Editing a nanobody against the cyclin-dependent kinases regulatory subunit

The target is the cyclin-dependent kinases regulatory subunit: MAHKQIYYSDKYCDENYEYRHVMLPRELSKQVPKTHLMTEEEWRRLGVQQSLGWVHYMIHEPEPHILLFRRPLPKGQQK

The starting nanobody, numbered sequentially along its chain, is: ELQLVESGGGLVQAGGSLTVSCAASGFIVNSNAMGWSRQAPGKERELVAAINFGGPTKYADTVKGRFTISRDNAKNTLYLQMNSLKPEDTAMYYCAATGKFGVGWRLSDYKYWGQGTQVTVSG

Structure prediction before any mutation:
């Protein structure tokens, strides 16, 4: 069922961070807090599966069901 | 439907500044990765600047430090501020969008295109 699948974007970078955005199906999106950024425990509880170090860094106000993640680049990869 | 309309192009002397704009309709600019590309006569289209809906930006090395991409969500409009313009910046400038969930870091990510606005840098 397409509406039950969590979608993970490709990763993308700027000079300091690696980014990824994740789109939740409608059922899960109702559980996203609107007033605070989620901890790792919170977004893992929603079913988001990804490696360590990702930080929910911004609430995307027009579409809160799209979760915005970043993590620092290793120093050798920063430009 | 989905439409992208560029404006603000023109003739500018080298060293000058210009802002081009892209009005979007049929979608929200903050819900798409958006970008500016350019194509000079006889050359391939080049991705110049991109902004992901989460805020991250990317620039071509040839314009980094001189150009700034931005958006105004209230006006549903994408901008490219171009400073320290050079004759080599002369091109047709196109606004583009990936559609929802796109990243926008590569030219091939873009599905929707405007008709372009000409920027000509003399001197």
């Amino acid at each position: 069922m397409a509406h039950k699948q969590i979608y993970y974007s490709d990763k993308y970078c700027d000079e300091n961070y690696e980014y990824r955005h994740v789109m939740l199906p409608r059922e899960l999106s109702k559980q996203v807090p609107k007033t605070h950024l989620m901890t790792e425990e919170e977004w893992r509880r929603l079913g988001v599966q990804q490696s360590l170090g990702w930080v929910h860094y911004m609430i995307h106000e027009p579409e809160p069901h799209i979760l915005l993640f970043r993590r620092p680049l290793p120093k050798g990869q920063q430009k | 439907e989905l439409q992208l309309v560029e404006s603000g192009g023109g003739l500018v002397q080298a060293g000058g500044s210009l802002t081009v704009s892209c009005a979007a309709s049929g979608f929200i600019v903050n819900s798409n990765a958006m970008g500016w590309s350019r194509q000079a006569p006889g050359k391939e289209r080049e991705l110049v600047a991109a902004i992901n809906f989460g805020g991250p930006t990317k620039y071509a090395d040839t314009v980094k430090g001189r150009f700034t991409i931005s958006r105004d969500n209230a006006k549903n409009t994408l901008y490219l501020q171009m400073n320290s313009l050079k004759p080599e910046d002369t091109a047709m400038y196109y606004c583009a969008a990936t559609g929802k969930f796109g990243v926008g870091w590569r030219l091939s990510d873009y599905k929707y295109w405007g008709q372009g606005t000409q920027v000509t840098v003399s001197g």

All structures and binding effects here are computed predictions, not measurements.

The first mutant changes the nanobody's valine 103, in the CDR3 loop, to glycine, and is predicted to impair binding. Valine rests against target Tyr12. Glycine has no side chain to offer that ring, and the mutant cannot be placed reliably on the target.

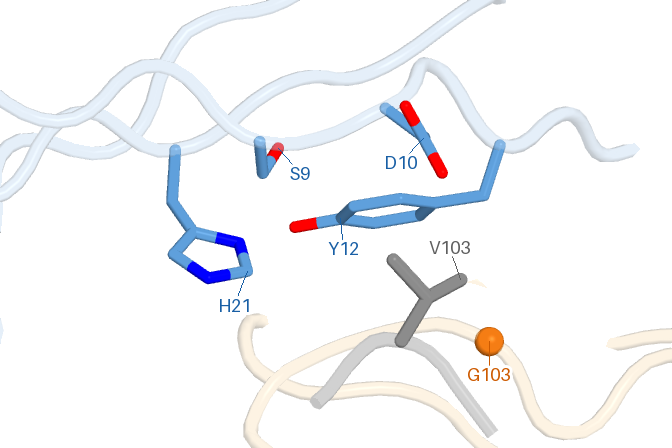
Valine 103 to glycine near target Asp10, Tyr12 and His21, with the old side chain gray, the new residue orange and target residues blue. Only one of the repeated predictions is pictured each time, with dashes for its possible hydrogen bonds; a bond that most other predictions lack is treated as absent in the text.

Changing proline 56 to alanine, in CDR2, is also predicted to impair binding. Proline lies against target Tyr19, and its ring restricts the backbone. Alanine may give up both contact and stiffness, though there is no dependable pose to check.

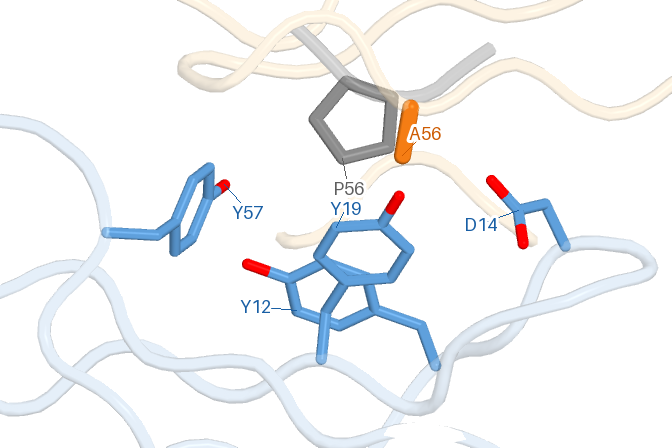
Proline 56 to alanine near target Asp14 and Tyr19.

With proline 56 to methionine, the prediction is again impaired binding. A longer, flexible hydrophobic chain could in principle reach target Tyr19, but no clear binding arrangement emerges.

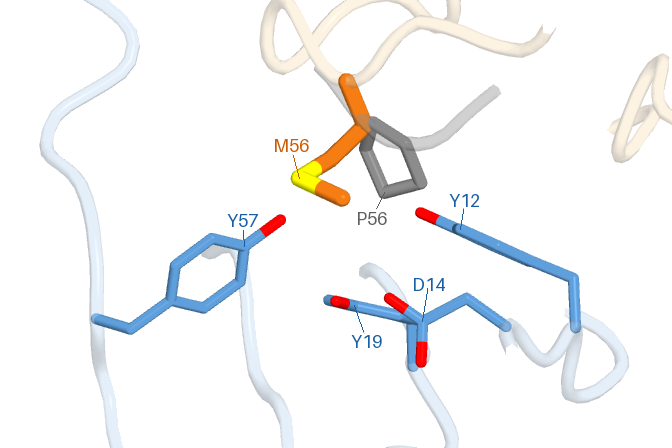
Proline 56 to methionine near target Asp14 and Tyr19.

Proline 56 to tyrosine is likewise predicted to impair binding, and its placement is uncertain. Small, flexible and aromatic replacements all lose, suggesting that proline's shape or rigidity matters more than size beside target Tyr19.

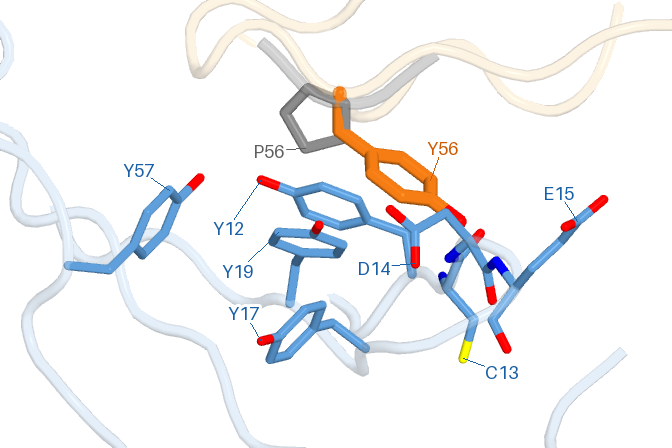
Proline 56 to tyrosine, laid onto the earlier design's pose, near target Asp14 and Tyr19.

In CDR1, asparagine 30 to threonine leaves predicted binding about the same. The backbone hydrogen bond to target His60 survives, plausibly because it needs no particular side chain. Contact with target Pro62 goes, while binder Lys100 settles against target Glu63. The starting design remains the current lead.

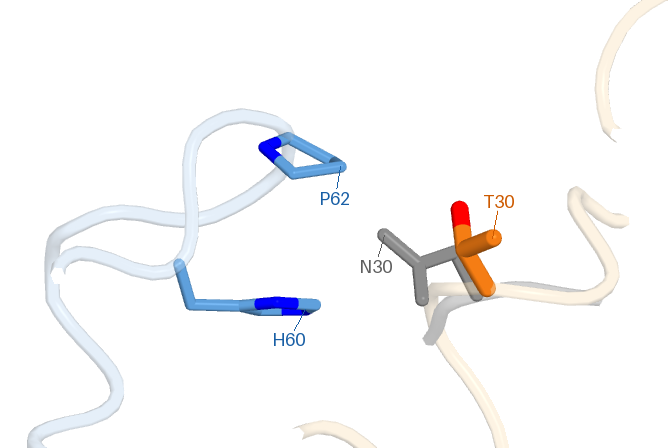
Asparagine 30 to threonine near target His60 and Pro62.

Pairing phenylalanine 53 to tryptophan in CDR2 with phenylalanine 101 to serine in CDR3 is predicted to impair binding. Binder Phe53 nestles among target His21, His60, Ile66 and Leu68, while binder Phe101 meets target Tyr7, Ser9, His21 and Met23. Tryptophan might crowd one patch and serine leave the other bare, but the pose is unresolved and neither edit can be blamed alone.

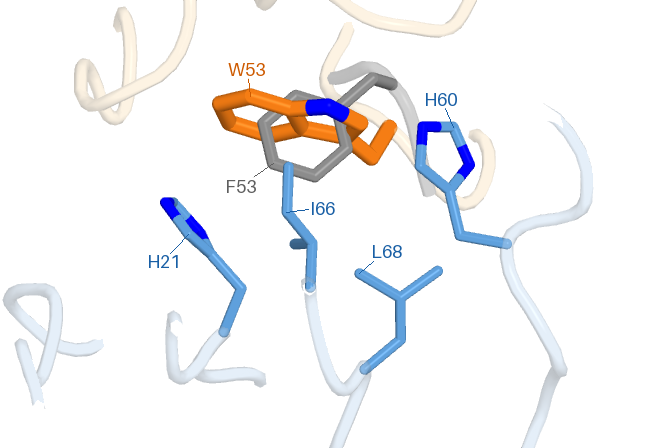
Phenylalanine 53 to tryptophan near target His21, His60, Ile66 and Leu68.

Threonine 57 to isoleucine, in CDR2, makes little difference to predicted binding and is not kept. Threonine only grazes target Asp14, and isoleucine makes no consistent contact, as befits a peripheral position. Elsewhere, binder Arg106 gains a salt bridge to target Asp10, and binder Asn30 loses its bond to target His60.

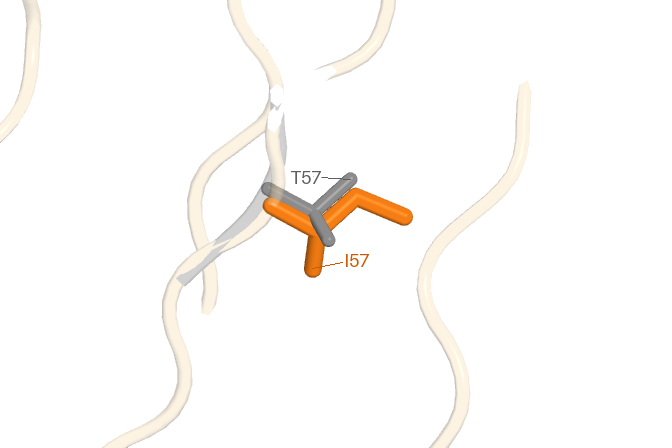
Threonine 57 to isoleucine, with no target residue close enough to draw.

Switching serine 31 to proline, in CDR1, is predicted to impair binding. Serine donates a hydrogen bond to target Glu63, which proline cannot do. Proline may also distort the loop, though no trustworthy pose is available to show it.

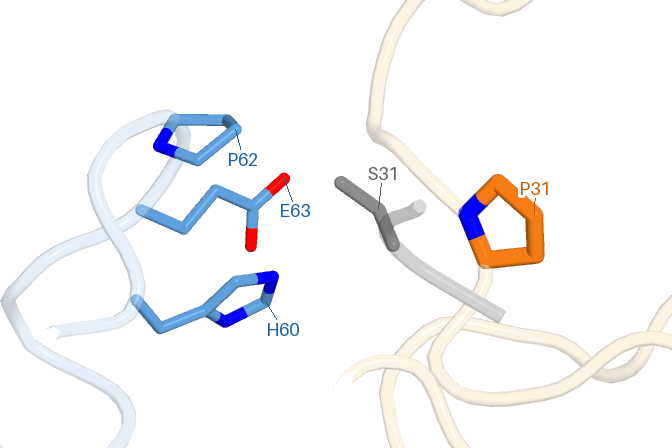
Serine 31 to proline near target His60, Pro62 and Glu63.

Valine 103 to alanine is expected to impair binding, and leaves the complex poorly defined. As with glycine, a smaller residue may cover too little of target Tyr12 in this version of the nanobody.

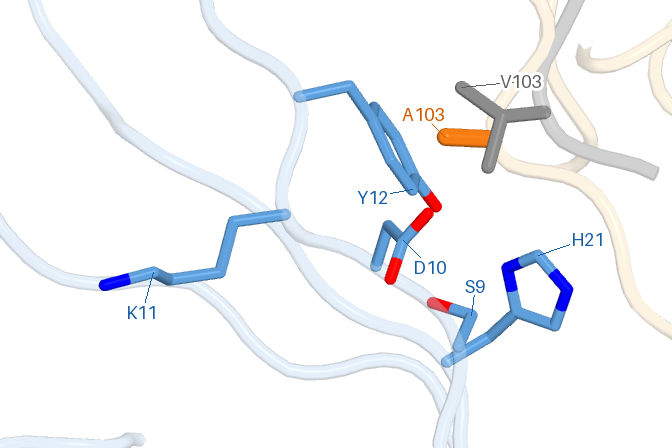
Valine 103 to alanine near target Asp10, Tyr12 and His21.

Tryptophan 105 to arginine, in CDR3, is predicted to improve binding. Arginine gives up a hydrogen bond to the backbone of target Cys13, but keeps contact with target Tyr12 and forms a salt bridge with target Asp10. A long chain with a positive tip seems to suit this pairing of ring and acid. Other contacts shift too: binder Ser31 bonds to target His60, and the backbone of binder Phe53 takes over from binder Asn52 in hydrogen bonding to target Tyr12. This mutant becomes the current lead.

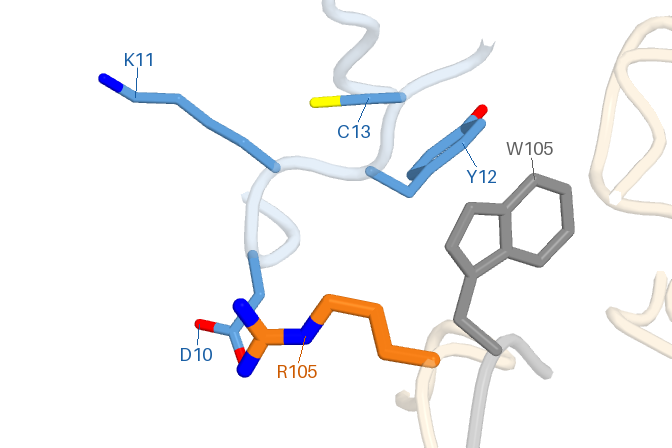
Tryptophan 105 to arginine near target Asp10, Tyr12 and Cys13.

Together, asparagine 52 to phenylalanine in CDR2 and valine 103 to glycine are predicted to improve binding, and both join Arg105 in the current lead. Position 52 still meets target Tyr12, now with an aromatic ring. Valine leaned on target Asp10 and Tyr12, which glycine only brushes. The glycine edit lost on its own in the starting design, so perhaps the new ring, or binder Arg105, makes valine dispensable. The pair shares the credit.

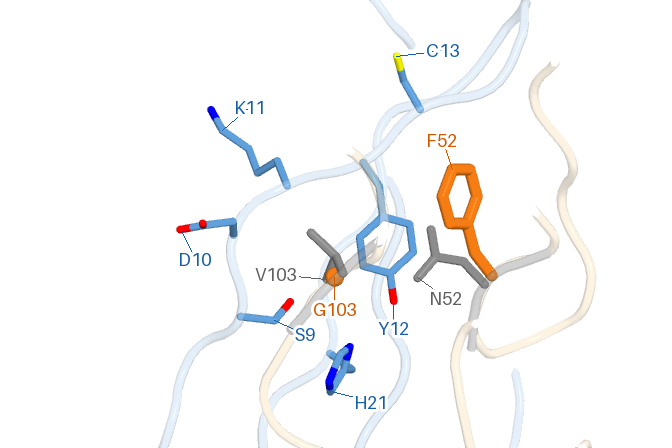
Asparagine 52 to phenylalanine and valine 103 to glycine near target Asp10, Tyr12 and His21.

Combining phenylalanine 53 to glutamine with phenylalanine 101 to tyrosine is predicted to impair binding severely. In the current lead, the first ring contacts target His21, Ile66 and Leu68, and the second target Tyr7 and Met23. Both edits bring polar groups to largely hydrophobic surfaces, a possible cost, but no convincing pose results and their effects cannot be separated.

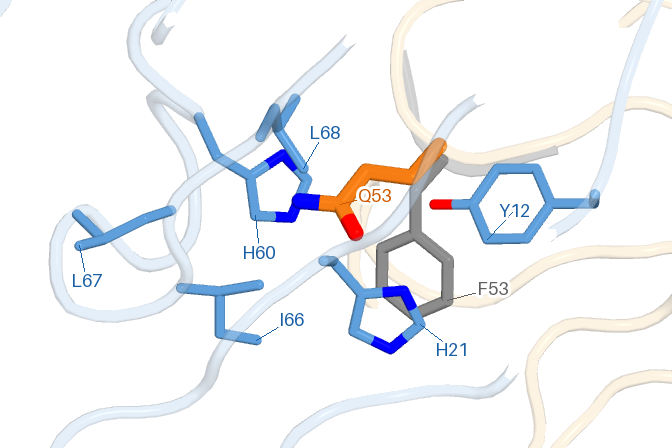
Phenylalanine 53 to glutamine, laid onto the earlier design's pose, near target His21, Ile66 and Leu68.

Phenylalanine 53 to tyrosine with arginine 105 to lysine also greatly impairs predicted binding. Tyrosine retains the contacts with target His21, Ile66 and Leu68, whereas lysine only skims target Tyr12, where arginine sat snugly. Losing arginine's flat tip could be responsible, as could burying tyrosine's hydroxyl.

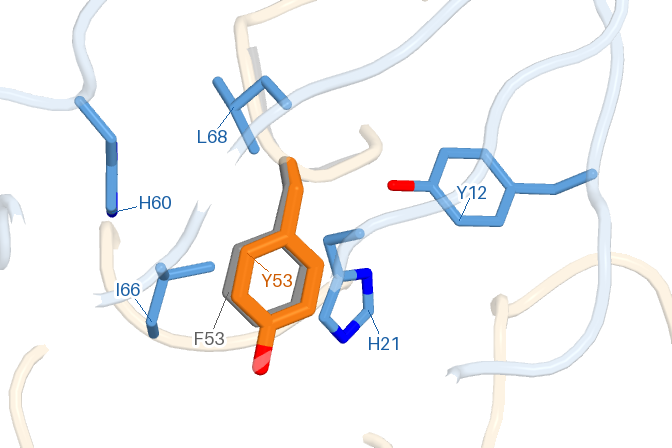
Phenylalanine 53 to tyrosine near target His21, Ile66 and Leu68.

Changing phenylalanine 52 to leucine is predicted to impair binding. Leucine still touches target Tyr12, and binder Ser31 and Phe53 even gain contacts, so the contacts do not explain the loss. An aromatic face may simply match the tyrosine better than a branched chain does.

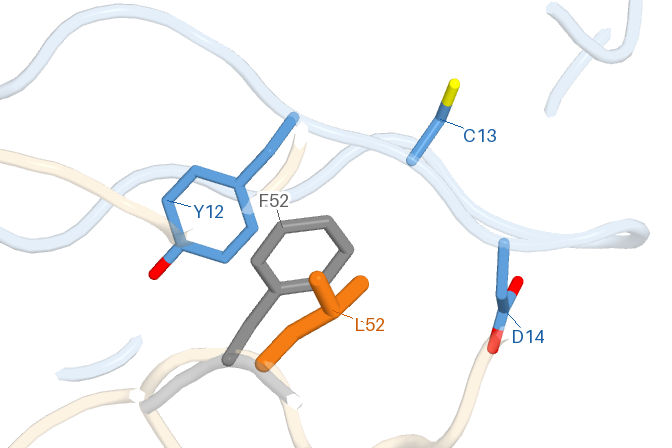
Phenylalanine 52 to leucine near target Tyr12, Cys13 and Asp14.

Lysine 100 to arginine, in CDR3, is predicted to improve binding and enters the current lead. Arginine preserves the salt bridge to target Glu63, the backbone hydrogen bond to target His21 and the contact with target Met23, while dropping target Ile66. Meanwhile, binder Ser31 gains a backbone bond to target His60 and contact with target Pro62, and binder Phe53 reaches that histidine too. The broader charged group may hold the glutamate in a way that lets the other loops sit better.

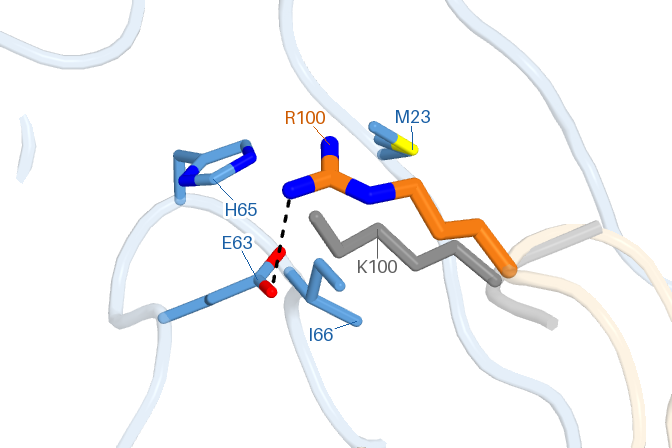
Lysine 100 to arginine near target Met23, Glu63 and Ile66.

For aspartate 109 to lysine, also in CDR3, the prediction is sharply impaired binding. Locally the change looks attractive, since a negative charge near target Asp10 gives way to a salt bridge. However, binder Ser31 trades target His60 and Pro62 for a bond to target Glu63, and binder Arg100 loses target Met23. The new charge pair may come at the expense of the wider fit.

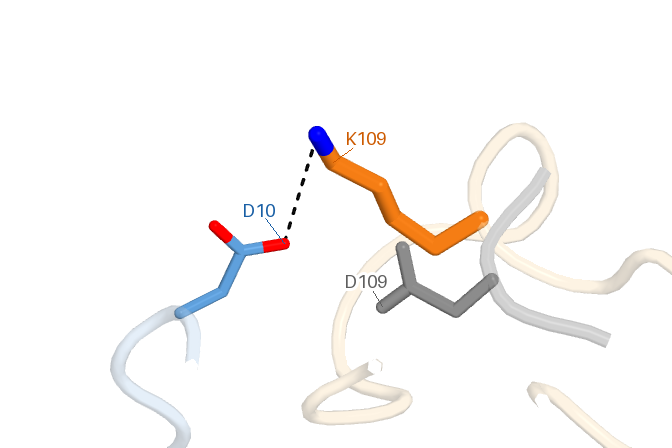
Aspartate 109 to lysine near target Asp10.

Phenylalanine 101 to leucine is predicted to impair binding greatly. Leucine still meets target Tyr7 and Met23 and adds target Ser9, but its backbone hydrogen bond moves from target Tyr7 to Asp10. Binder Ser31 and Phe53 both lose hold of target His60, which suggests that the ring helps position the whole nanobody.

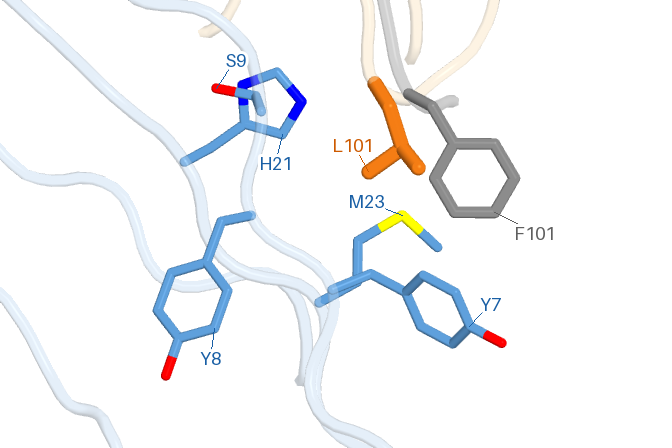
Phenylalanine 101 to leucine near target Tyr7, Ser9 and Met23.

Serine 31 to glycine strongly impairs predicted binding, leaving no reliable pose. Serine touches target Pro62 and bonds through its backbone to target His60. Glycine could make that bond in principle, so lost side-chain contact or a looser loop is the likelier cause.

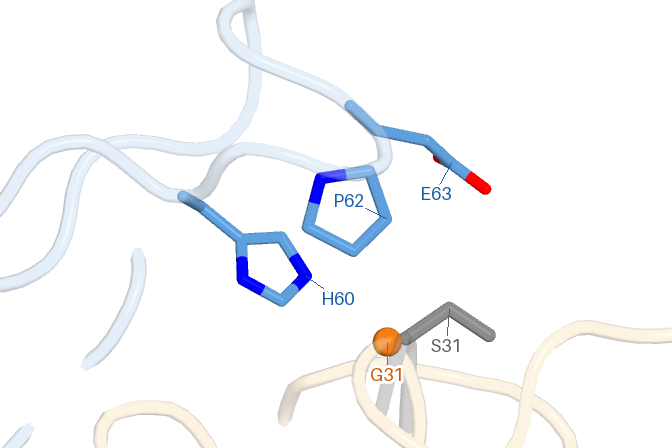
Serine 31 to glycine, laid onto the earlier design's pose, near target His60, Pro62 and Glu63.

Asparagine 30 to aspartate with phenylalanine 101 to tryptophan is predicted to impair binding. Position 30 stays at the fringe of target His60 and Pro62. Tryptophan still lies against target Tyr7 and Met23 but loses the backbone bond to that tyrosine. Binder Arg106 gains a salt bridge to target Asp10, while the binder's framework Lys64 loses one to target Glu15. Either the added bulk or the new charge could be at fault.

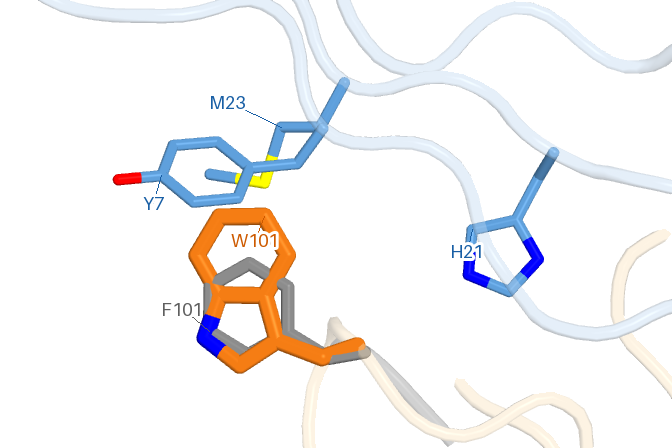
Phenylalanine 101 to tryptophan near target Tyr7, His21 and Met23.

The best design carries asparagine 52 to phenylalanine, lysine 100 to arginine, valine 103 to glycine and tryptophan 105 to arginine. It is predicted to bind far better than the start, with moderate confidence in the modelled interface.

Its sequence is: ELQLVESGGGLVQAGGSLTVSCAASGFIVNSNAMGWSRQAPGKERELVAAIFFGGPTKYADTVKGRFTISRDNAKNTLYLQMNSLKPEDTAMYYCAATGRFGGGRRLSDYKYWGQGTQVTVSG

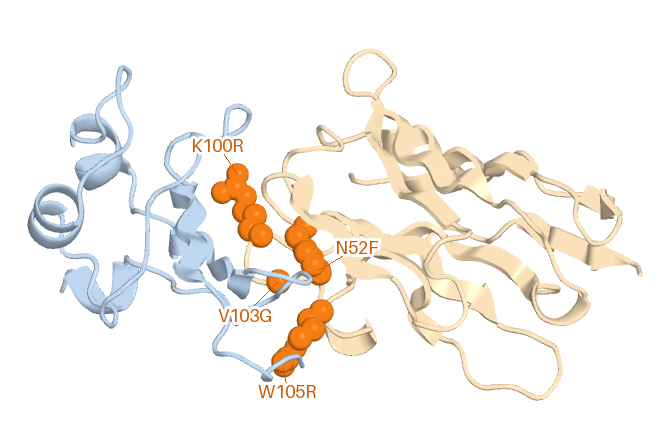
The whole final complex, with the target pale blue, the binder pale orange and side chains that differ from the start as orange spheres.

Against this target, the predictions favor phenylalanine at three binder positions: 52 against target Tyr12, 53 against target His21, His60 and Ile66, and 101 against target Tyr7 and Met23. Leucine falls short at 52 and 101, while the evidence for 53 comes only from paired edits. They also favor arginine at binder position 100, bridging to target Glu63, and at 105, alongside target Tyr12. Binder Ser31, beside target His60 and Pro62, and binder Pro56, beside target Tyr19, beat every replacement tried, whereas positions 30 and 57 each tolerate a change.

The predictions argue against proline or glycine at binder position 31, and support shrinking 103 only in the company of binder Phe52 and Arg105. They also disfavor lysine at binder position 109 despite its salt bridge, so a new contact is best judged alongside what the rest of the interface gives up.